The binder covers a surface of a mycobacterial Clp R domain-containing protein formed by the N-terminal segment, two helices and a loop. Hydrophobic side chains fill the middle of this patch, and charged ones line its rim.

Target sequence: MFERFTETARQSIVGSQREAKSLNQASVGAELLLVSVLDQPDPILGPILESHGINAAAVRGRIWAVCDAGGETPSGHIPFSPEVKKALELSLRESLGLGHTEIGPLHLLLGVLAEGDNAGVQTLRDLNVDVAALTRELKTRAG

Starting minibinder, 63 residues: QRRFSNAESLEEGFRLFDENPDVIKELLEKRKKEAEKNGKEVSEEELMRLFIDLFDEIMEELQ

The predicted pose of the binder on its target:
């Protein structure tokens, strides 16, 4: 099942848990998956994000500014939040709907956007991103 | 119970899962059959969800 995820998609997931650990979070939130996807160099995704005013440093800055850092640093695996689990599930739907066989960073982003009711989407809205327009362009450029 | 070596990172977890496909397939199929007892066919999306839940549970047990 994980063989569907590209190397950069796997790195996005790894980065999200690493950042959750740095913030002493009990679960990996959708906002951390989002910012880890934004960290990945991608010649297709990068220009789209830039045209929509999305900057990984700005997104991360807002996440850290509003994050309630936990007490103890977790010593092991931090489980995925329900929102991230749904986003991963939806990333498969997005990939299959586009006629693709793999799940890359673009599909992970589409999954977070499709889940819709999460701190990642809220962060984008707080930064004045038109989430509907972003979603449409991502699907147009992937297809 | 301890079918897997200790995994210290998600990268090791991905490798552990990739290297033990028969065990993971068996465990996933068991969860799929349990979900199907409610008369509901398990979609590809739902199978992904069961897989992610399985991954989290195994990673938590290994630490």

The binder meets the patch mainly with its first and third helices. All structures and effects described here come from computational prediction, not measurement, and real binding may differ. Each mutant is made from the baseline, meaning the best design so far, and is compared with it. Mutations always refer to the binder.

In p.Asp56Glu + p.Glu60Tyr, both changes lie in helix 3. Asp56 hydrogen bonds to target His77 and the Phe80 backbone and forms a salt bridge with Lys85, while Glu60 grazes target His77 and Pro79. The predicted effect is neutral, and the baseline stays. Glu56 keeps those polar bonds, suggesting that a longer acid can serve here, and Tyr60 finds no lasting contact.

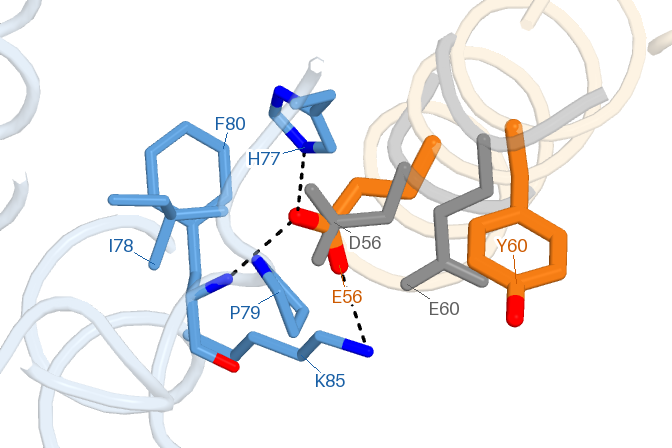
Close-up of p.Asp56Glu + p.Glu60Tyr, with old side chains gray, new ones orange, and target residues including His77, Phe80 and Lys85 blue. Throughout, dashed lines are the polar contacts of just the one model drawn; only those that persist from model to model count as bonds in the text.

The mutant p.Glu45Gln + p.Glu46Arg alters the start of helix 3, where Glu45 lies against target Glu89 and pairs with Arg93, and binder Glu46 only brushes Glu89. Neither a gain nor a loss is predicted. Gln45 trades the salt bridge for a hydrogen bond to target Glu89, possibly an even exchange, and Arg46 remains peripheral.

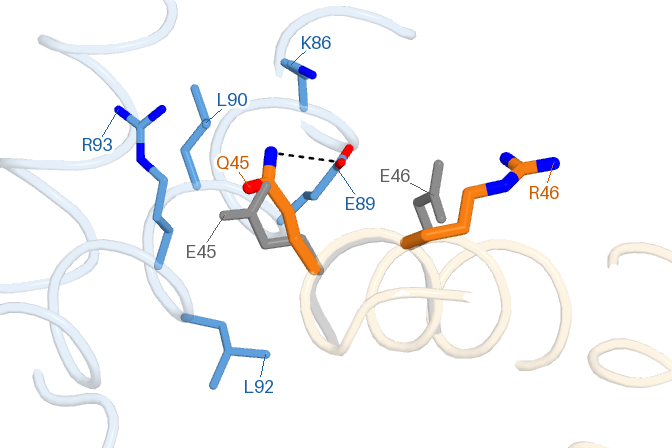
The mutations p.Glu45Gln + p.Glu46Arg beside target Glu89 and Arg93.

With p.Glu45Asp + p.Met48Arg, the acid facing target Arg93 is shortened, and a methionine resting on target Met1, Phe5 and Leu92 becomes charged. The predicted effect is negative. Asp45 keeps the salt bridge, but Arg48 loses target Phe5 and sits near Arg93. A positive charge probably suits this hydrophobic spot poorly, especially beside another arginine.

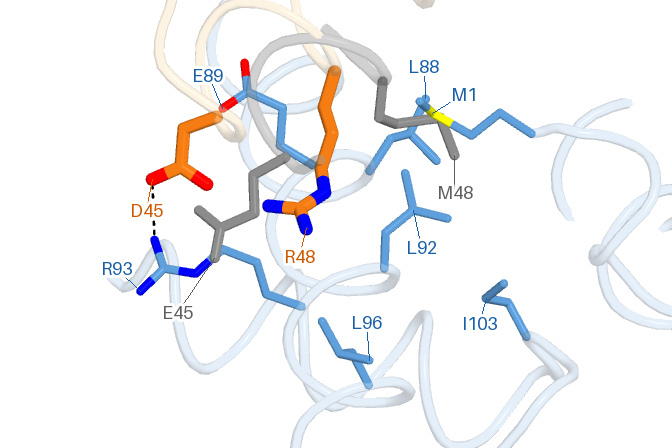
The mutations p.Glu45Asp + p.Met48Arg with target Met1, Leu92 and Arg93.

In p.Leu10Ile + p.Glu60Leu, the helix 1 leucine starts against target Ile13, Val14 and Gln17, while Glu60 hardly reaches the target loop. The result is a predicted gain, and this mutant becomes the baseline. Ile10 adds target Phe80, Leu60 settles on target His77 and Pro79, and binder Ser9 and Phe55 also pick up His77. Better nonpolar coverage of the loop is a likely cause, though neither mutation is tested alone.

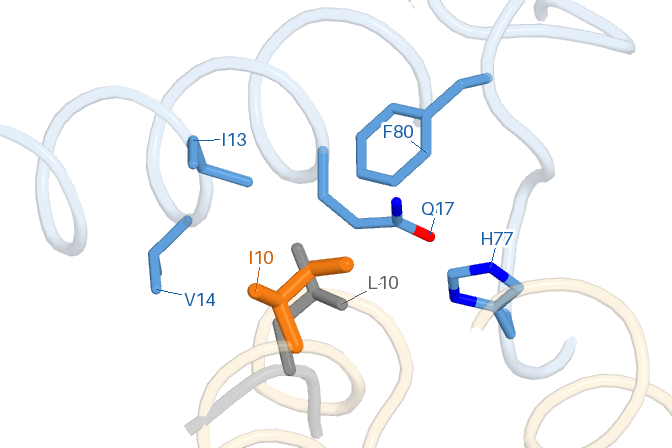
The p.Leu10Ile site among target Ile13, Val14, Gln17 and Phe80.

The pair p.Glu45Asp + p.Asp56Phe changes the partner of target Arg93 and the acid that links target His77, Phe80 and Lys85. A large predicted loss follows. The binder cannot be placed with confidence, so its new contacts are unknown. Phenylalanine cannot make the polar bonds of Asp56, a plausible cause, although Asp45 may contribute.

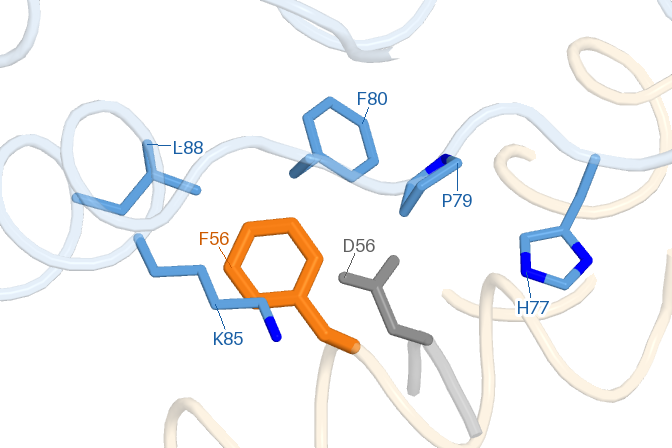
The p.Asp56Phe site with target His77, Pro79, Phe80 and Lys85.

In p.Phe17Met + p.Leu60Phe, the old phenylalanine in helix 1 touches target Phe2, and the leucine covers target His77 and Pro79. The predicted effect is strongly negative. Both replacements keep these partners, but binder Ser9 leaves target His77 and binder Glu11 leaves target Val14, as other contacts appear. The altered shapes may change how helix 1 is seated.

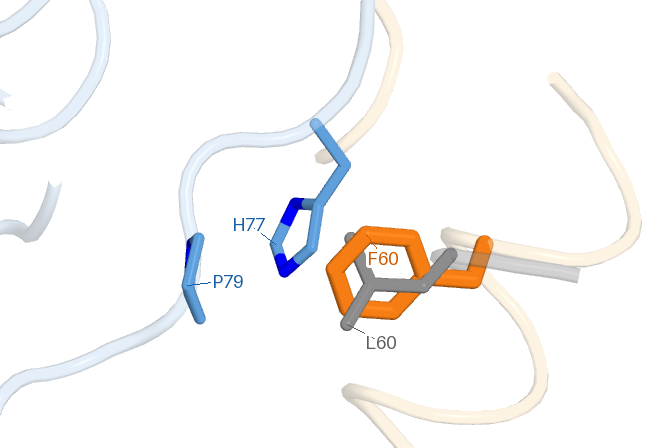
The p.Leu60Phe site beside target His77 and Pro79.

Two central aromatics change in p.Phe14Leu + p.Phe55Leu. Phe14 lies on target Phe2, Arg10, Ile13 and Val14, and Phe55 on target Phe2, His77 and Phe80. The predicted loss is large. Leu14 merely skims target Val14, and Leu55 scarcely reaches target Phe80, so the two smaller side chains probably leave the core of the interface underfilled.

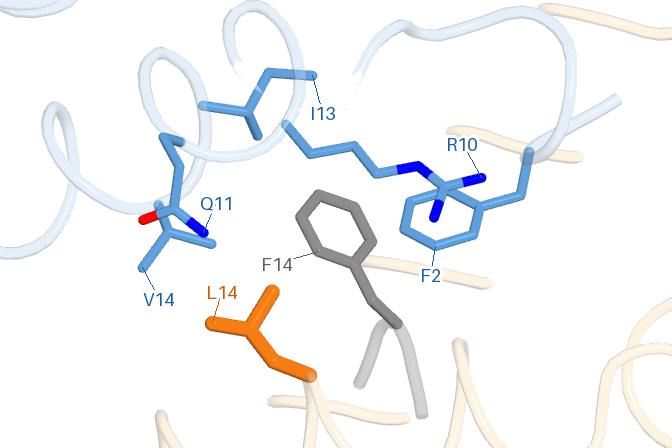
The p.Phe14Leu site with target Phe2, Arg10, Ile13 and Val14.

The mutant p.Glu8Lys + p.Glu57Asp changes a loop residue before helix 1 and a residue in helix 3, neither in steady contact with the target. The predicted effect is positive, and both mutations enter the baseline. Lys8 only grazes target His77, Asp57 stays clear, and binder Ser9 and Ile10 lose target His77 and Ile13, respectively. These contacts do not explain the gain.

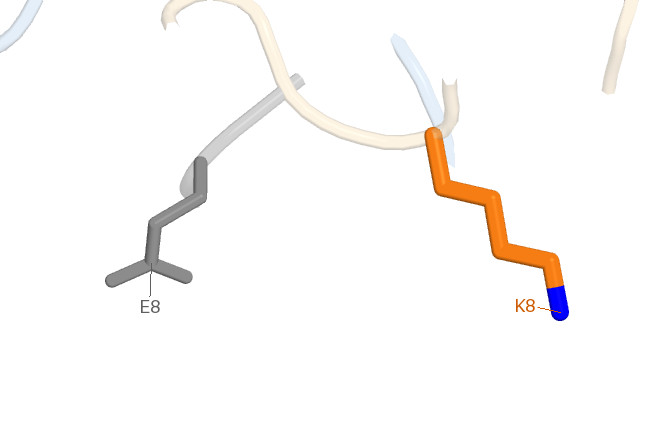
The p.Glu8Lys site, with the old binder laid onto the new pose and no target residue close enough to draw.

In p.Phe14Tyr + p.Glu46Leu, a hydroxyl is added to the ring touching target Phe2, Arg10, Ile13 and Val14, and an acid at the fringe of target Glu89 is replaced. This brings a predicted loss. Tyr14 keeps only target Phe2 and Arg10, and Leu46 has no stable partner. The hydroxyl may fit poorly beside the target's aliphatic side chains.

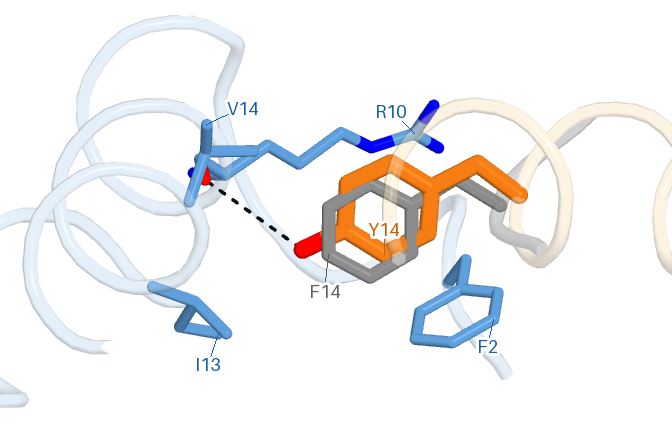
The p.Phe14Tyr site facing target Phe2, Arg10, Ile13 and Val14.

Two rim charges are neutralized in p.Asp18Met + p.Glu44Gln. Asp18 pairs with target Arg10, while Glu44 pairs with target Arg4 and touches Leu96. The predicted effect is negative. Met18 rests on target Arg10 and Gln44 on target Leu96, but both salt bridges are gone, and packing apparently does not make up for them.

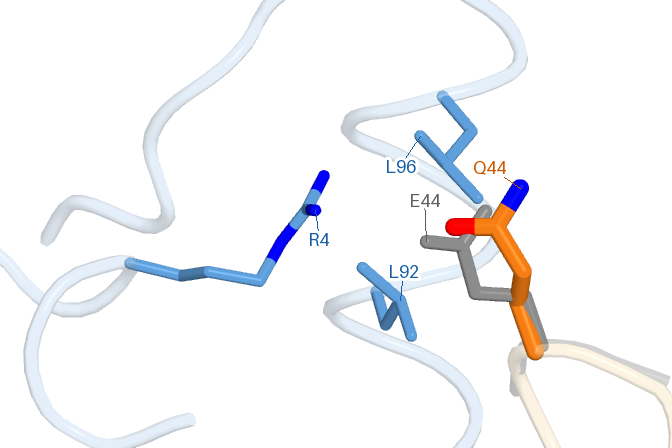
The p.Glu44Gln site near target Arg4, Leu92 and Leu96.

The mutant p.Leu47Arg + p.Phe51Trp faces the target's N-terminus, where Leu47 brushes target Met1 and Phe51 lies against both Met1 and Phe2. A loss is predicted. The new residues keep the same partners, which leaves the cause unclear; the bulkier ring or the added charge could be responsible.

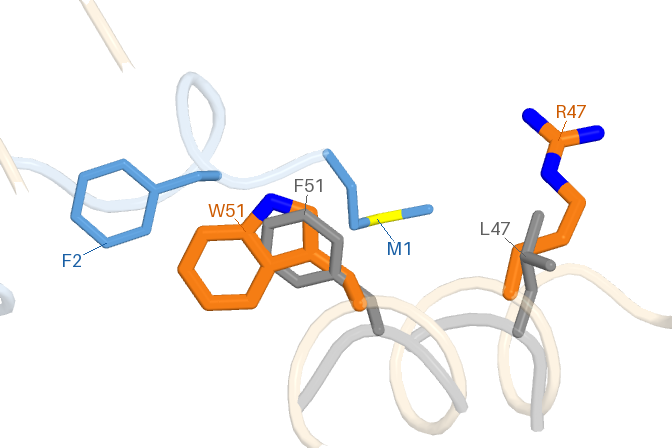
The mutations p.Leu47Arg + p.Phe51Trp beside target Met1 and Phe2.

In p.Glu45Tyr + p.Phe55Val, the old glutamate leans on target Arg93, and the phenylalanine spans target Phe2, His77 and Phe80. The outcome is a predicted loss. Tyr45 spreads over target Glu89, Leu92, Arg93 and Leu96, but Val55 holds no steady contact, and binder Ile52 loses target Phe80. Extra packing at the rim seems unable to offset a gap in the center.

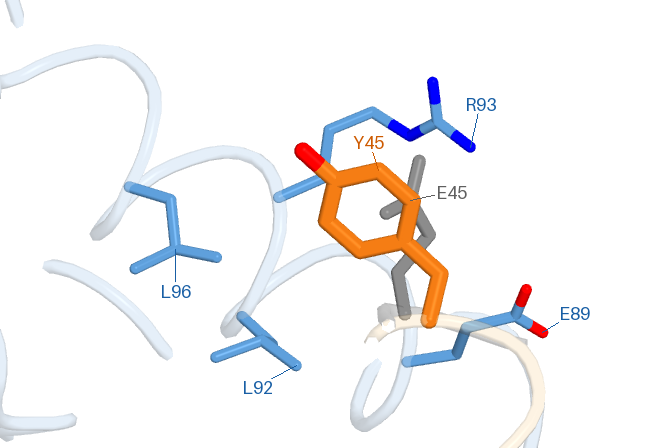
The p.Glu45Tyr site with target Glu89, Leu92, Arg93 and Leu96.

The pair p.Glu11Gly + p.Asp56Glu removes a helix 1 side chain lying on target Val14 and lengthens the acid bonded to target His77, Phe80 and Lys85. Its predicted effect is negative. Gly11 hardly meets Val14, and although Glu56 keeps its bonds, binder Phe55 and Leu60 lose contacts with the target loop. Since Glu56 is tolerated in an earlier mutant, the likelier cause is glycine, which offers little packing and tends to destabilize helices.

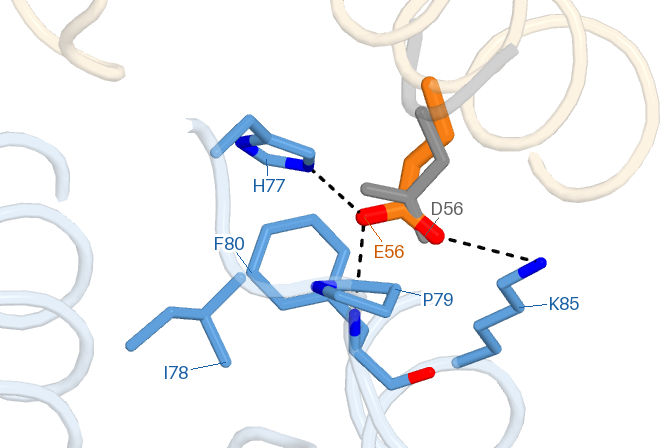
The p.Asp56Glu site with target His77, Pro79, Phe80 and Lys85.

Beta-branched residues enter in p.Phe14Ile + p.Glu45Val, replacing the ring on target Phe2, Arg10, Ile13 and Val14 and the acid against target Arg93. A gain is predicted, making this the baseline. Ile14 touches only target Phe2, while Val45 lies on target Glu89 and Arg93. Removing an acid near Glu89 may help, but the neutral mutant containing Gln45 suggests that charge alone is not enough. The two contributions cannot be separated.

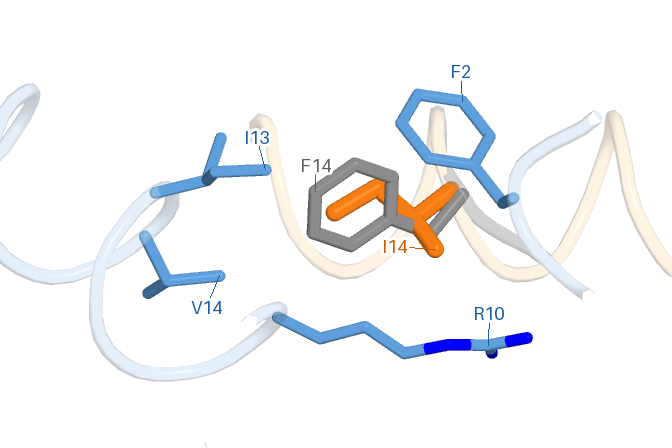
The p.Phe14Ile site among target Phe2, Arg10, Ile13 and Val14.

In p.Phe51Ile + p.Gln63Leu, the old ring covers target Met1 and Phe2, and the terminal glutamine touches target Gly76 and hydrogen bonds to the His77 backbone. The predicted effect is strongly negative. Ile51 retains only Met1, Leu63 has no lasting contact, and binder Met48 and Phe55 lose some packing. Both the missing aromatic contact and the missing hydrogen bond may matter.

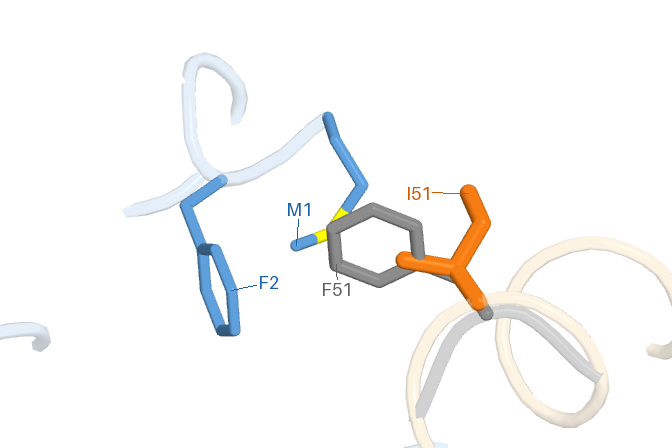
The p.Phe51Ile site next to target Met1 and Phe2.

The mutant p.Asp18Pro + p.Leu60Phe replaces the acid paired with target Arg10 and the leucine on target His77 and Pro79. It gives a large predicted loss. The binder shifts, with Pro18 against target Arg10, Gln11 and Val14, and Phe60 off the target. Proline lacks the amide hydrogen that a helix uses, so it may distort helix 1, though Phe60 also appears in an earlier large loss.

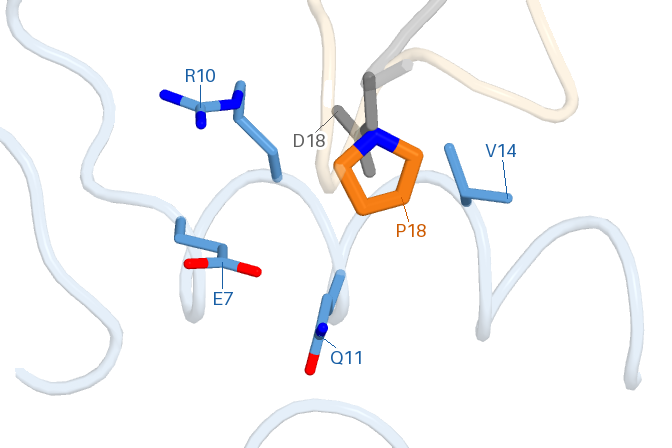
The p.Asp18Pro site near target Arg10, Gln11 and Val14, with the old binder laid onto the new pose.

Both charges are preserved in p.Glu11Asp + p.Arg49Lys. Glu11 rests on target Val14, and Arg49 lies across target Lys85 and Glu89. The predicted effect is sharply negative. Asp11 still touches Val14, while Lys49 keeps only Glu89. The lost contact and aspartate's lower helix propensity may contribute, but the contacts do not explain so large a loss.

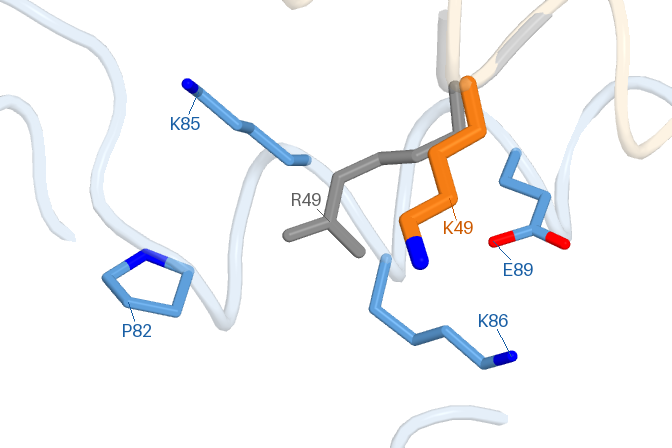
The p.Arg49Lys site with target Pro82, Lys85, Lys86 and Glu89.

In p.Ser9Thr + p.Ser43Gly, the changes fall on two loop serines with no steady hold on the target. The prediction is essentially unchanged, and the baseline stays. Neither replacement engages the target, which is probably why they matter little.

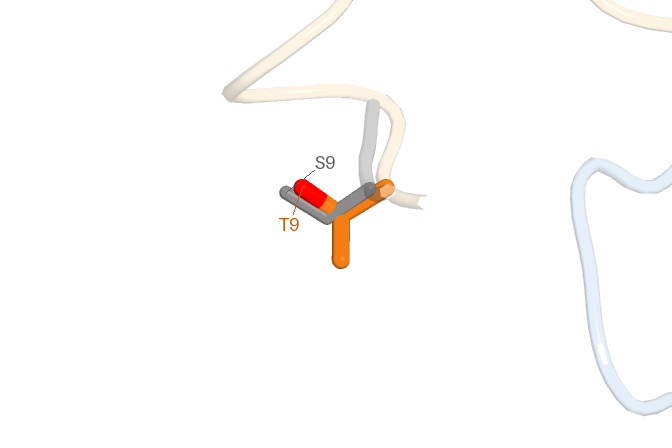
The p.Ser9Thr site, with no target residue near enough to draw.

The pair p.Asp18Glu + p.Glu26Arg lengthens an acid that pairs with target Arg10 but sits near target Glu3, and reverses a helix 2 charge that has no steady target contact. The predicted effect is neutral, so neither mutation is kept. Glu18 holds the salt bridge without the close approach to Glu3, suggesting that the pairing matters more than that repulsion.

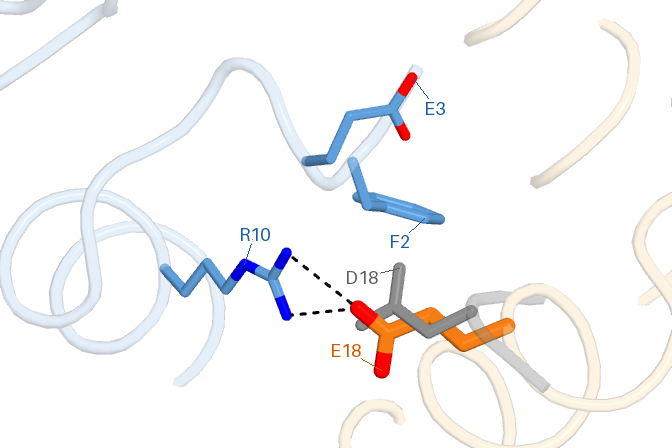
The p.Asp18Glu site with target Phe2, Glu3 and Arg10.

The best design overall carries p.Glu8Lys + p.Leu10Ile + p.Phe14Ile + p.Glu45Val + p.Glu57Asp + p.Glu60Leu. It shows a large predicted gain over the start, and its interface is modelled with confidence.

Final sequence: QRRFSNAKSIEEGIRLFDENPDVIKELLEKRKKEAEKNGKEVSEVELMRLFIDLFDDIMLELQ

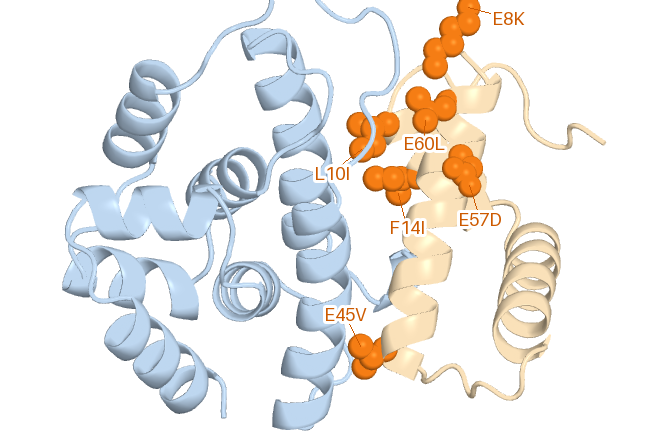
The whole final complex, with the target pale blue, the binder pale orange and the side chains that differ from the start as orange spheres.

Against this target, the predictions favor a hydrophobic center in which binder Phe17, Met48, Phe51, Ile52 and Phe55 cover target Met1, Phe2, Phe5, Phe80, Leu88 and Leu92. Around it they favor aliphatic side chains: Ile10 and Ile14 in helix 1, Val45 against target Glu89 and Arg93, and Leu60 on target His77 and Pro79.

At the rim, the favored pattern has acids at binder positions 18 and 44 for target Arg10 and Arg4, and at 53 and 56 for target Lys85, with position 56 also bonding to the target loop. Binder Glu11, Arg49 and Gln63 are best retained.

Predicted losses accompany smaller side chains at binder positions 51 or 55, tryptophan at 51, arginine at 48, phenylalanine at 56 or 60, removal of the acids at 18 and 44, and glycine or proline in helix 1. Because the mutations come in pairs, each of these preferences is an inference about the individual position.